# Designing a nanobody against a halobacterial ester cyclase

The target is an ester cyclase from Halobacteria, possibly a single domain of it: MQASVVGTNVTEEREPMAATEETNKQLVRRSNDEIWGDGNLDIIEGYVADDYVEHNAASPQTIHGPEGYKENVQIVRSAFPDLEVTTEDVIAEDDKVVTRYTLRGTHEGELMGIEPTGKTIEVQGISIGRFEDETVVEGWSVIDMMSMMQQLGIVETPG

The starting nanobody, numbered sequentially along its chain, is: QVQLQESGGGLVQAGGSLRLSCAASGRTSLINTMGWFRQAPGKEREFVTAILWSLGVTNYADSVKGRFTISRDNAKNTAYLQMNSLKPEDTAVYYCAGSSQIVMEKVESVDYWGQGTQVTVSS

Modelled complex:
């Protein structure tokens, strides 16, 4: 019941959805800052769903749950201990948040078979997170891998 | 798991050519990189070449650069190694290799090995 009532509450148009979208955007910004930027792994359990699945991760295996998420963060931060993540754009619609970001860091640890080069990187990426009840349940990510490999000196620029 | 089936190889005169093939089967989604290592008698197994499956990026050992070409056929999950201008020092057992790593230049980075195929280059 919510229909017509004298002094009726005018049905607020889409406020719960807009508030949800804004909350999801803030969760992504927090993740970029605290988890990826600061290395705070403790908040992953409350952010990432137990049945979380991430596609197109840096690893060929699909990332599963909070443990898989933690492992990925640890791998990347081990390779770039000074990792900085800059959120460039955050766009939300319905239950999805799209983020364009820039990763910066100095390559000081092994990453995906690449021995430390000591070089710095600045590469862009895009991710999509699908949210339920303020937790991320599914993700898709793409990083400019060619640019990263070129910056690390592993791939020659244009050949 | 993942199985690598090799073919090709044999005896060839110096200056000749051979083509090796390596077909991957099983859970091939576990492989990011495929390639070859080789082991000459009395020597350590050494990197020859690799191809990053998703992007087609290739890498070659200095000793084979310009003479060897790695390629892939995604539909068949098969990598090919075209070996031209062969030299006696190319004589070795060639092992197909696969890895979940993006760069596979060390034996330690290899997750899956083929059984090897002999390449003999006579002078």
């Amino acid at each position: 019941m919510q229909a017509s009532v004298v002094g009726t509450n005018v049905t607020e148009e889409r406020e719960p959805m807009a508030a949800t979208e804004e909350t999801n955007k803030q969760l992504v910004r927090r993740s970029n800052d605290e988890i990826w930027g600061d290395g705070n792994l403790d908040i992953i359990e409350g952010y990432v769903a137990d049945d979380y699945v991430e596609h197109n991760a840096a690893s060929p295996q699909t990332i599963h749950g909070p443990e898989g998420y933690k492992e990925n963060v640890q791998i990347v931060r081990s390779a770039f201990p000074d990792l900085e993540v800059t959120t460039e754009d955050v766009i939300a619609e319905d239950d999805k948040v799209v983020t364009r970001y820039t990763l910066r860091g100095t390559h000081e640890g092994e990453l995906m078979g690449i021995e430390p080069t000591g070089k710095t990187i600045e590469v862009q990426g895009i991710s999509i997170g699908r949210f339920e009840d303020e937790t991320v349940v599914e993700g898709w990510s793409v990083i400019d891998m060619m640019s990263m490999m070129q910056q690390l000196g592993i791939v020659e620029t244009p050949g | 798991q993942v199985q690598l089936q090799e073919s090709g190889g044999g005896l060839v005169q110096a200056g000749g050519s051979l083509r090796l093939s390596c077909a991957a089967s099983g859970r091939t989604s576990l492989i990011n990189t495929m390639g070859w290592f080789r082991q000459a008698p009395g020597k350590e197994r050494e990197f020859v070449t690799a191809i990053l499956w998703s992007l087609g990026v290739t890498n070659y050992a200095d000793s084979v650069k310009g003479r060897f070409t790695i390629s892939r056929d995604n539909a068949k999950n098969t990598a090919y190694l075209q070996m031209n201008s062969l030299k006696p020092e190319d004589t070795a057992v060639y092992y197909c290799a696969g890895s979940s790593q993006i760069v596979m230049e060390k034996v330690e980075s290899v997750d899956y090995w083929g059984q090897g195929t002999q390449v003999t280059v006579s002078s």

All structures and binding effects described here are computed predictions, not measurements.

## The binder's three CDR loops

Q: Would you expect S29V/V57L to help this binder engage the target?

A: No, the pair is predicted to hinder engagement, so the starting design remains the current lead. The binder's Ser29 in CDR1 trades a hydroxyl for a branched hydrocarbon, and its Val57 in CDR2 grows by one carbon. Neither design can be placed reliably on the target, so contacts cannot explain the loss.

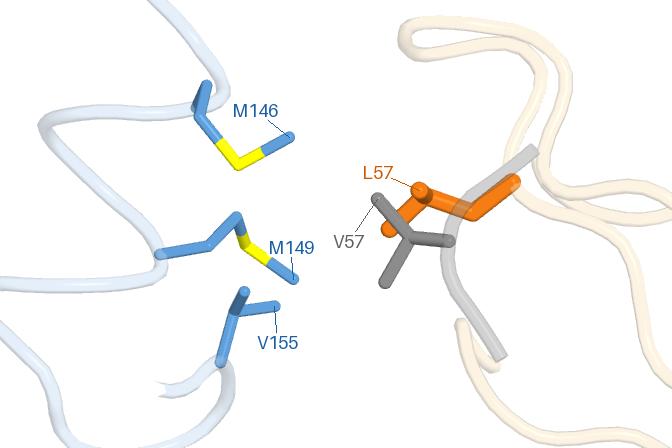
V57L is shown with target Met146, Met149 and Val155, with the old side chain gray, the new one orange and target residues blue. The close-ups each come from a single predicted structure, whose polar contacts are dashed; only those that persist from model to model count as bonds in the text.

Q: Is the S29I/K106N variant predicted to bind the target more tightly than the current lead?

A: No, its predicted binding is weaker, and it is set aside. This step makes binder position 29 larger and hydrophobic while removing the positive charge of Lys106 in CDR3. The binding geometry stays uncertain, and the step does not separate the two effects.

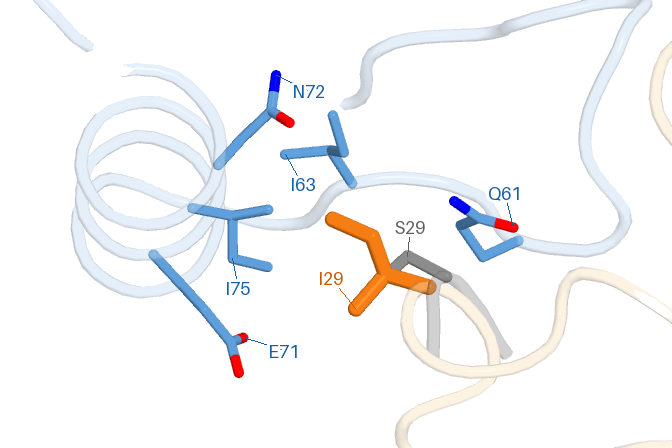
S29I is shown with target Gln61, Ile63, Glu71, Asn72 and Ile75, with the old binder laid onto the new pose.

Q: Is complex formation favoured or disfavoured by L52S/V103L?

A: Disfavoured, according to the prediction, so the current lead stands. The binder's Leu52 in CDR2 becomes small and polar, while its Val103 in CDR3 lengthens. Lost hydrophobic surface or a poorer fit could be responsible, but there is no dependable model of the complex to decide.

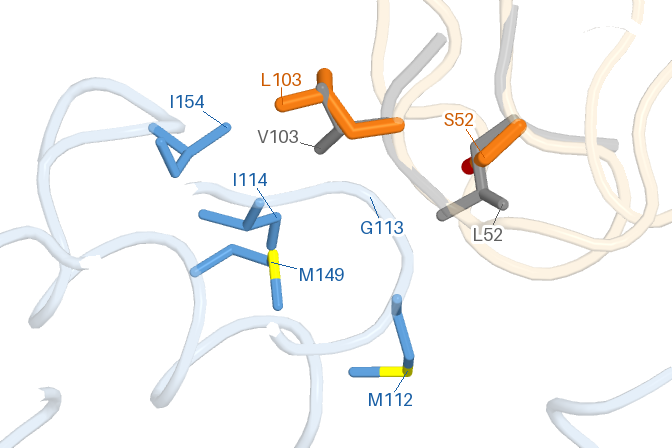
L52S/V103L is shown with target Met112, Gly113, Ile114, Met149 and Ile154.

Q: Should S100I help the binder engage the target?

A: No, it is expected to hinder engagement and is dropped. Isoleucine puts a bulky, branched group in place of the binder's small, polar Ser100 in CDR3. The position may tolerate that shape poorly, though the binder's placement is too uncertain to say why.

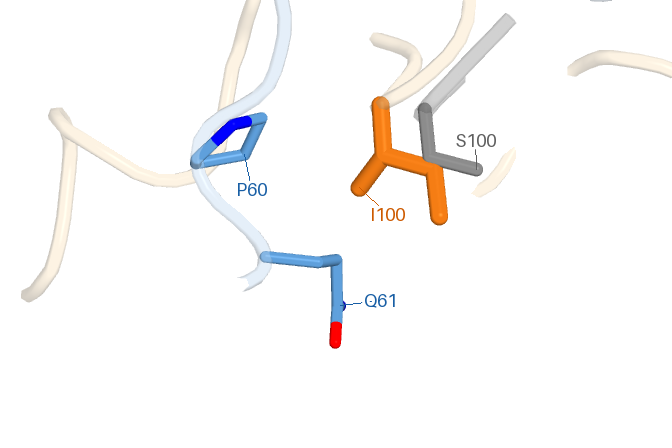
S100I is shown with target Pro60 and Gln61.

Q: Does the L30Q/N32L variant bind more tightly than the current lead in the prediction?

A: No, computed binding is weaker, and neither substitution is kept. The pair shifts a hydrophobic side chain along the binder's CDR1, making position 30 polar and position 32 nonpolar. With no settled orientation on the target, the loss cannot be traced to either site.

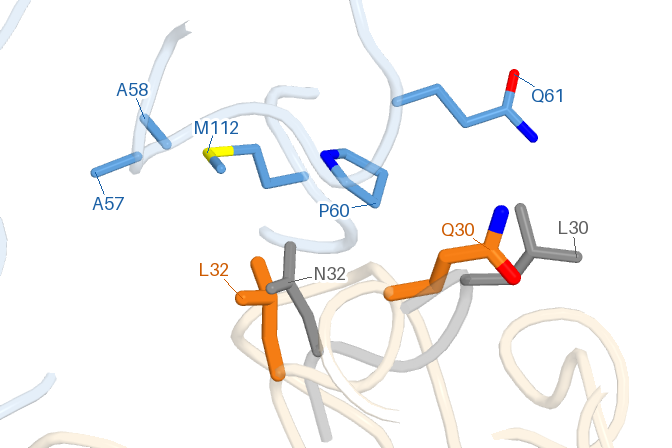
L30Q/N32L is shown with target Ala57, Ala58, Pro60, Gln61 and Met112.

Q: Does L55V favour or disfavour formation of the complex?

A: It is predicted to disfavour it, so the binder keeps Leu55 in CDR2. Valine is also hydrophobic, but it is shorter and branches closer to the backbone. Reach or shape may therefore matter here, an inference from chemistry without trustworthy contacts behind it.

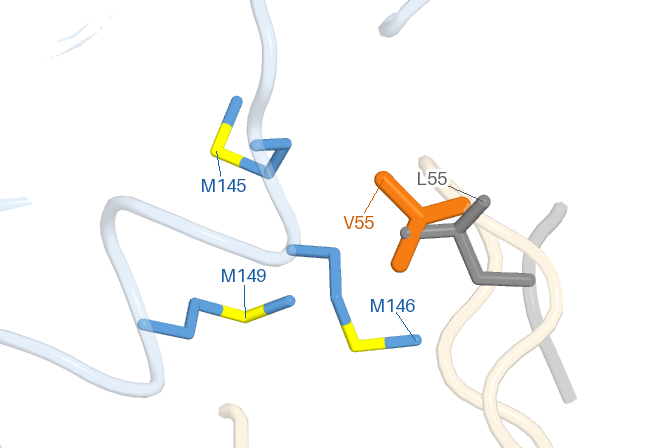
L55V is shown with target Met145, Met146 and Met149.

Q: Would you expect L52I to improve engagement with the target?

A: No, modelled engagement worsens, and the binder's Leu52 stays. Isoleucine matches leucine in size and differs in where it branches, which suggests that this CDR2 position is sensitive to shape. How either design docks remains unclear.

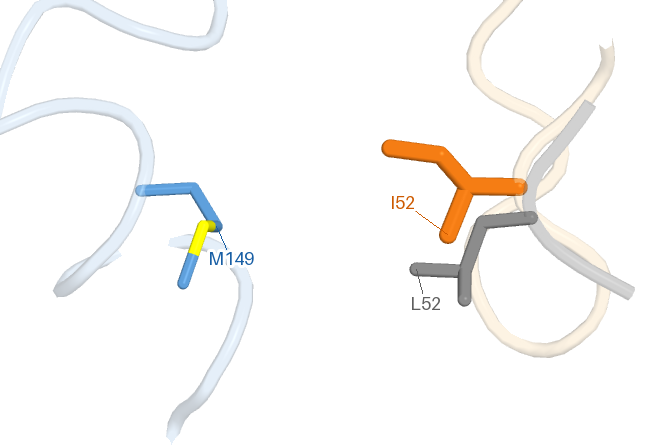
L52I is shown with target Met149.

## The binder's CDR1 and CDR3

Q: Is the L30D variant expected to hold the target more tightly than the current lead?

A: No, it is expected to bind more weakly and is discarded. Aspartate replaces the binder's hydrophobic Leu30 with a short, negatively charged side chain. Both variants with a polar residue here fare worse, hinting that leucine is useful, although no reliable contact shows how.

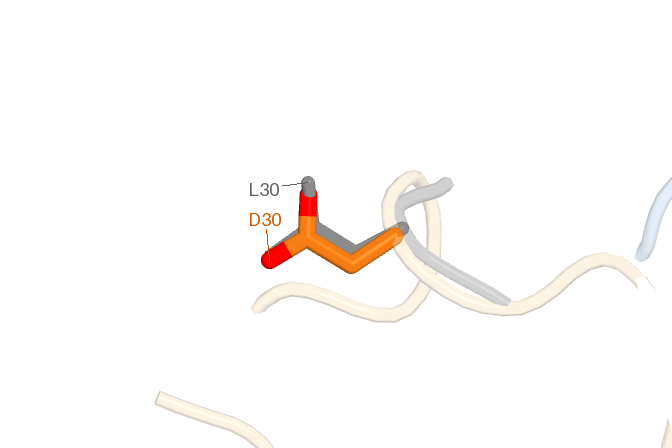
L30D is shown with the old binder laid onto the new pose and no target residue near enough to draw.

Q: Is complex formation favoured or disfavoured by K106N alone?

A: Disfavoured in the prediction, so the current lead is unchanged. This step isolates a substitution tried earlier with S29I and shows that it carries a cost of its own. The charge or length of the binder's Lys106 may matter, but the complex is too poorly defined to name a partner.

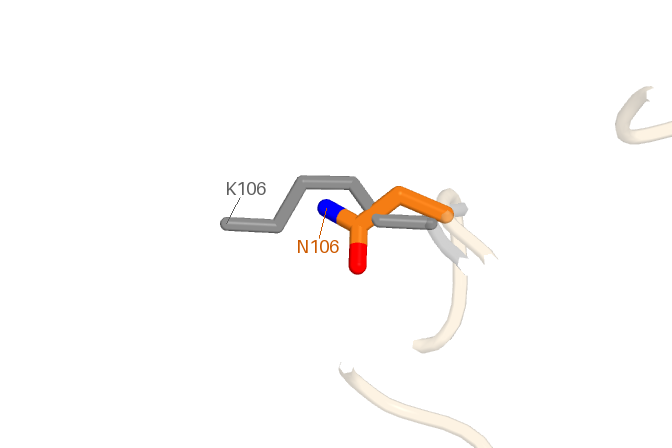
K106N is shown with the old binder laid onto the new pose and no target residue within drawing range.

Q: Would you expect S100N/K106S to help the binder engage?

A: No, the pair is predicted to hinder it and is not kept. In the binder's CDR3, Ser100 becomes a somewhat larger polar residue and Lys106 again loses its charge. The result fits a preference for lysine, but without a credible docking neither substitution can take the blame.

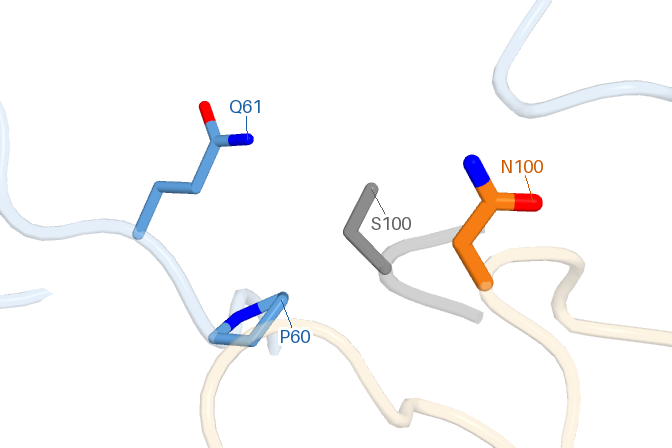
S100N is shown with target Pro60 and Gln61.

Q: Is the T28D/S29D variant predicted to bind more tightly than the current lead?

A: Yes, predicted binding is tighter, and this variant becomes the current lead. With two adjacent negative charges in CDR1, the previously ill-placed binder now takes a definable position on the target. Yet its Asp28 makes no consistent contact, and its Asp29 only grazes target Pro60, so their contacts do not explain the gain. The aspartates may act indirectly, through loop shape or overall charge.

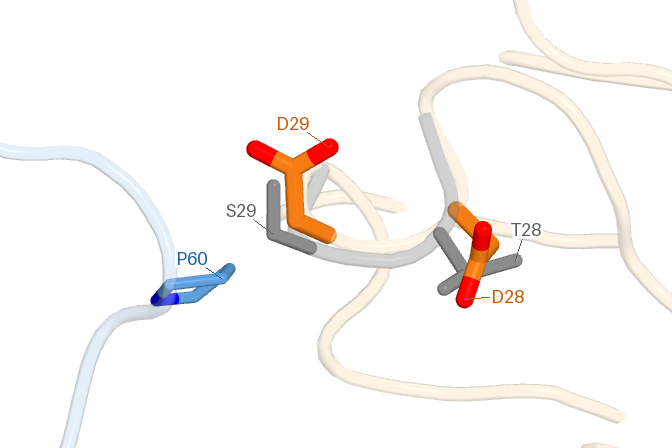
T28D/S29D is shown with target Pro60.

Q: Does S100N/Q101M favour or disfavour the complex?

A: It favours the complex in the prediction, and both substitutions are carried forward. The binder's Asn100 only brushes target Gln61 and Met112, as the serine does. Its Gln101 rests against target Met112 and Gly113 and hydrogen-bonds to the Gly113 backbone; Met101 keeps the packing and gives up that bond.

A flexible, nonpolar side chain may suit this target loop because it is cheaper to bury than an amide. However, no new contact accounts for the gain, and neither substitution is tested alone.

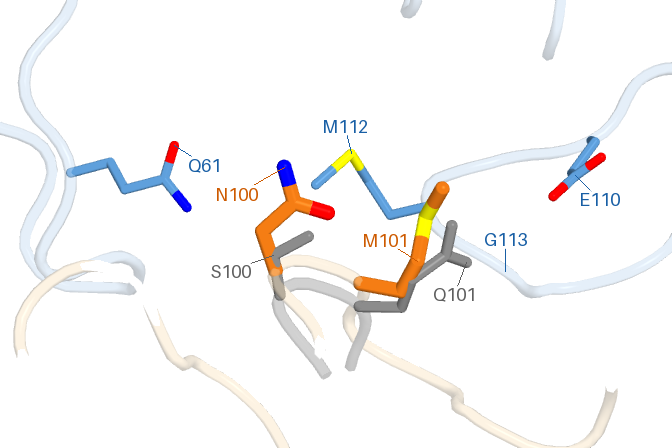
S100N/Q101M is shown with target Gln61, Glu110, Met112 and Gly113.

## The target's methionine patch and nearby loops

Q: Would you expect D29F/I102L to help this binder engage the target?

A: No, it is predicted to hinder engagement severely, and both substitutions are rejected. In the current lead, the binder's Asp29 lightly touches target Pro60 and Gln61. Its Ile102 packs against target Met112, Met145 and Met149 and shares a backbone-to-backbone hydrogen bond with Met112.

The variant no longer has a reliable placement at all. Replacing the CDR1 charge with an aromatic ring, altering the branching at position 102, or both could be the cause.

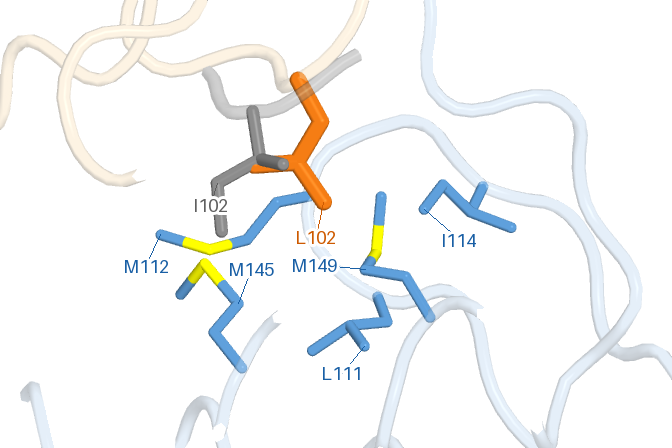
I102L is shown with target Leu111, Met112, Ile114, Met145 and Met149.

Q: Is the I102W variant computed to bind more tightly than the current lead?

A: Yes, computed binding is tighter, making this the current lead. The binder's Trp102 retains isoleucine's contacts with target Met112, Met145 and Met149, along with the backbone hydrogen bond, and also reaches target Leu111 and Met148.

As the only substitution, it earns the credit. Methionines are flexible and pack well against aromatic rings, so the broad indole probably fills more of the space between the target's loop and its helical methionines.

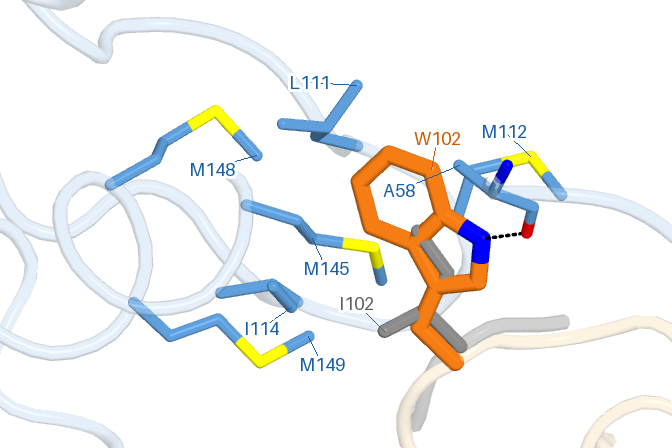
I102W is shown with target Ala58, Leu111, Met112, Ile114, Met145, Met148 and Met149.

Q: Is complex formation favoured or disfavoured by I31F/L55G?

A: Disfavoured, as modelled, so the current lead stays. Binder position 31 only skims target Pro60, whether it is isoleucine or phenylalanine. The binder's Leu55 lies against target Met145 and Met146, whereas Gly55 has no lasting contact.

Elsewhere, binder Leu30 gains packing against target Pro60, and binder Trp53 against target Ser59 and Pro60, but this appears not to compensate. Losing the leucine is a plausible cause, consistent with L55V, though Phe31 may contribute.

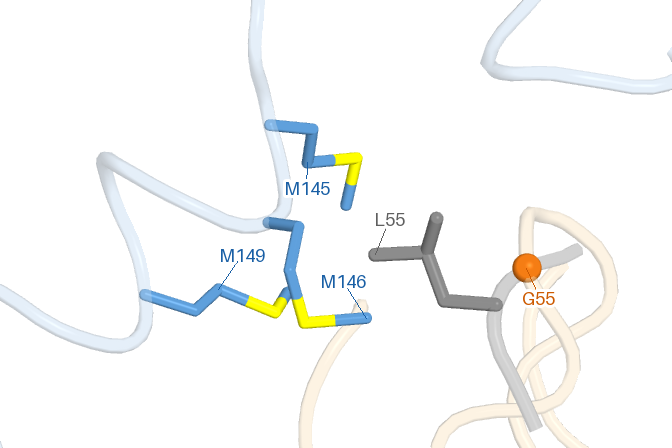
L55G is shown with target Met145, Met146 and Met149.

Q: Should W102F/K106G help the binder engage the target?

A: No, predicted engagement is far worse, and the pair is dropped. The binder's Phe102 keeps the backbone hydrogen bond and the packing with target Met112, Met145 and Met149. It picks up target Ile114 but loses Leu111 and Met148.

Glycine at binder position 106 removes the salt bridge between Lys106 and target Glu115. The binder's unchanged Val103 also loses its backbone hydrogen bond to target Met112 and its packing against Gly113. This suggests a wider loosening of CDR3, which cannot be assigned to one substitution.

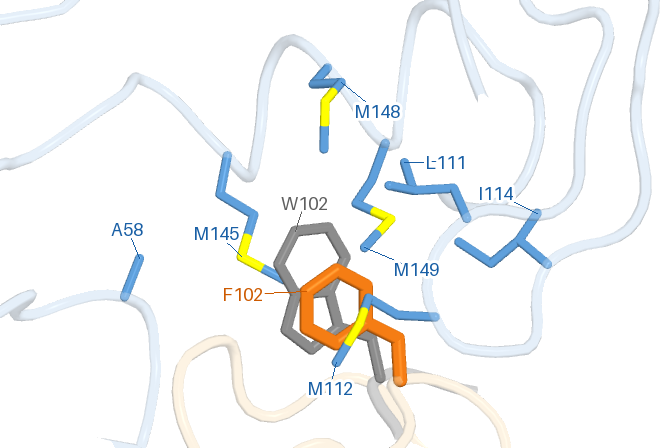
W102F is shown with target Ala58, Leu111, Met112, Ile114, Met145, Met148 and Met149.

## The whole interface

The best design carries T28D/S29D/S100N/Q101M/I102W. It is predicted to bind far better than the starting nanobody, with moderate confidence in the modelled interface.

Its sequence is: QVQLQESGGGLVQAGGSLRLSCAASGRDDLINTMGWFRQAPGKEREFVTAILWSLGVTNYADSVKGRFTISRDNAKNTAYLQMNSLKPEDTAVYYCAGSNMWVMEKVESVDYWGQGTQVTVSS

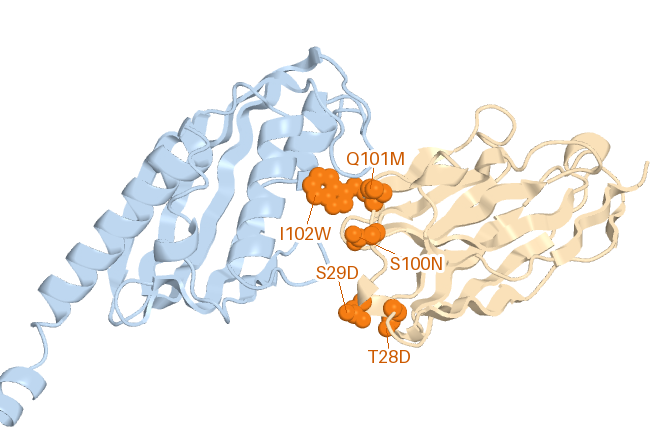
The final complex is shown with the target pale blue, the binder pale orange and the side chains that differ from the start as orange spheres.

The predictions favour a binder that covers the target's helical methionines and the loop from Leu111 to Glu115. In the binder's CDR3, that means a large aromatic residue, Trp102, spanning both, with nonpolar Met101 and Val103 lying along the loop. Backbone hydrogen bonds join binder positions 102 and 103 to target Met112, and the long, positive Lys106 pairs with target Glu115.

In CDR2, the predictions favour the original aliphatic side chains: Leu52 against target Met149, Leu55 against target Met145 and Met146, and Val57 against target Met146 and Val155. At the margin, they favour the binder's aspartate pair at 28 and 29 and accommodate a polar residue at 100, although these make little or no direct contact.

The substitutions to avoid in the binder are those that shorten Leu55, rebranch Leu52, remove Lys106, make Leu30 acidic or put isoleucine at 100. Every variant with a hydrophobic residue at 29 also fares worse, though always alongside a second substitution. Added hydrophobic bulk has its clearest predicted benefit at position 102, where it meets the target's methionines.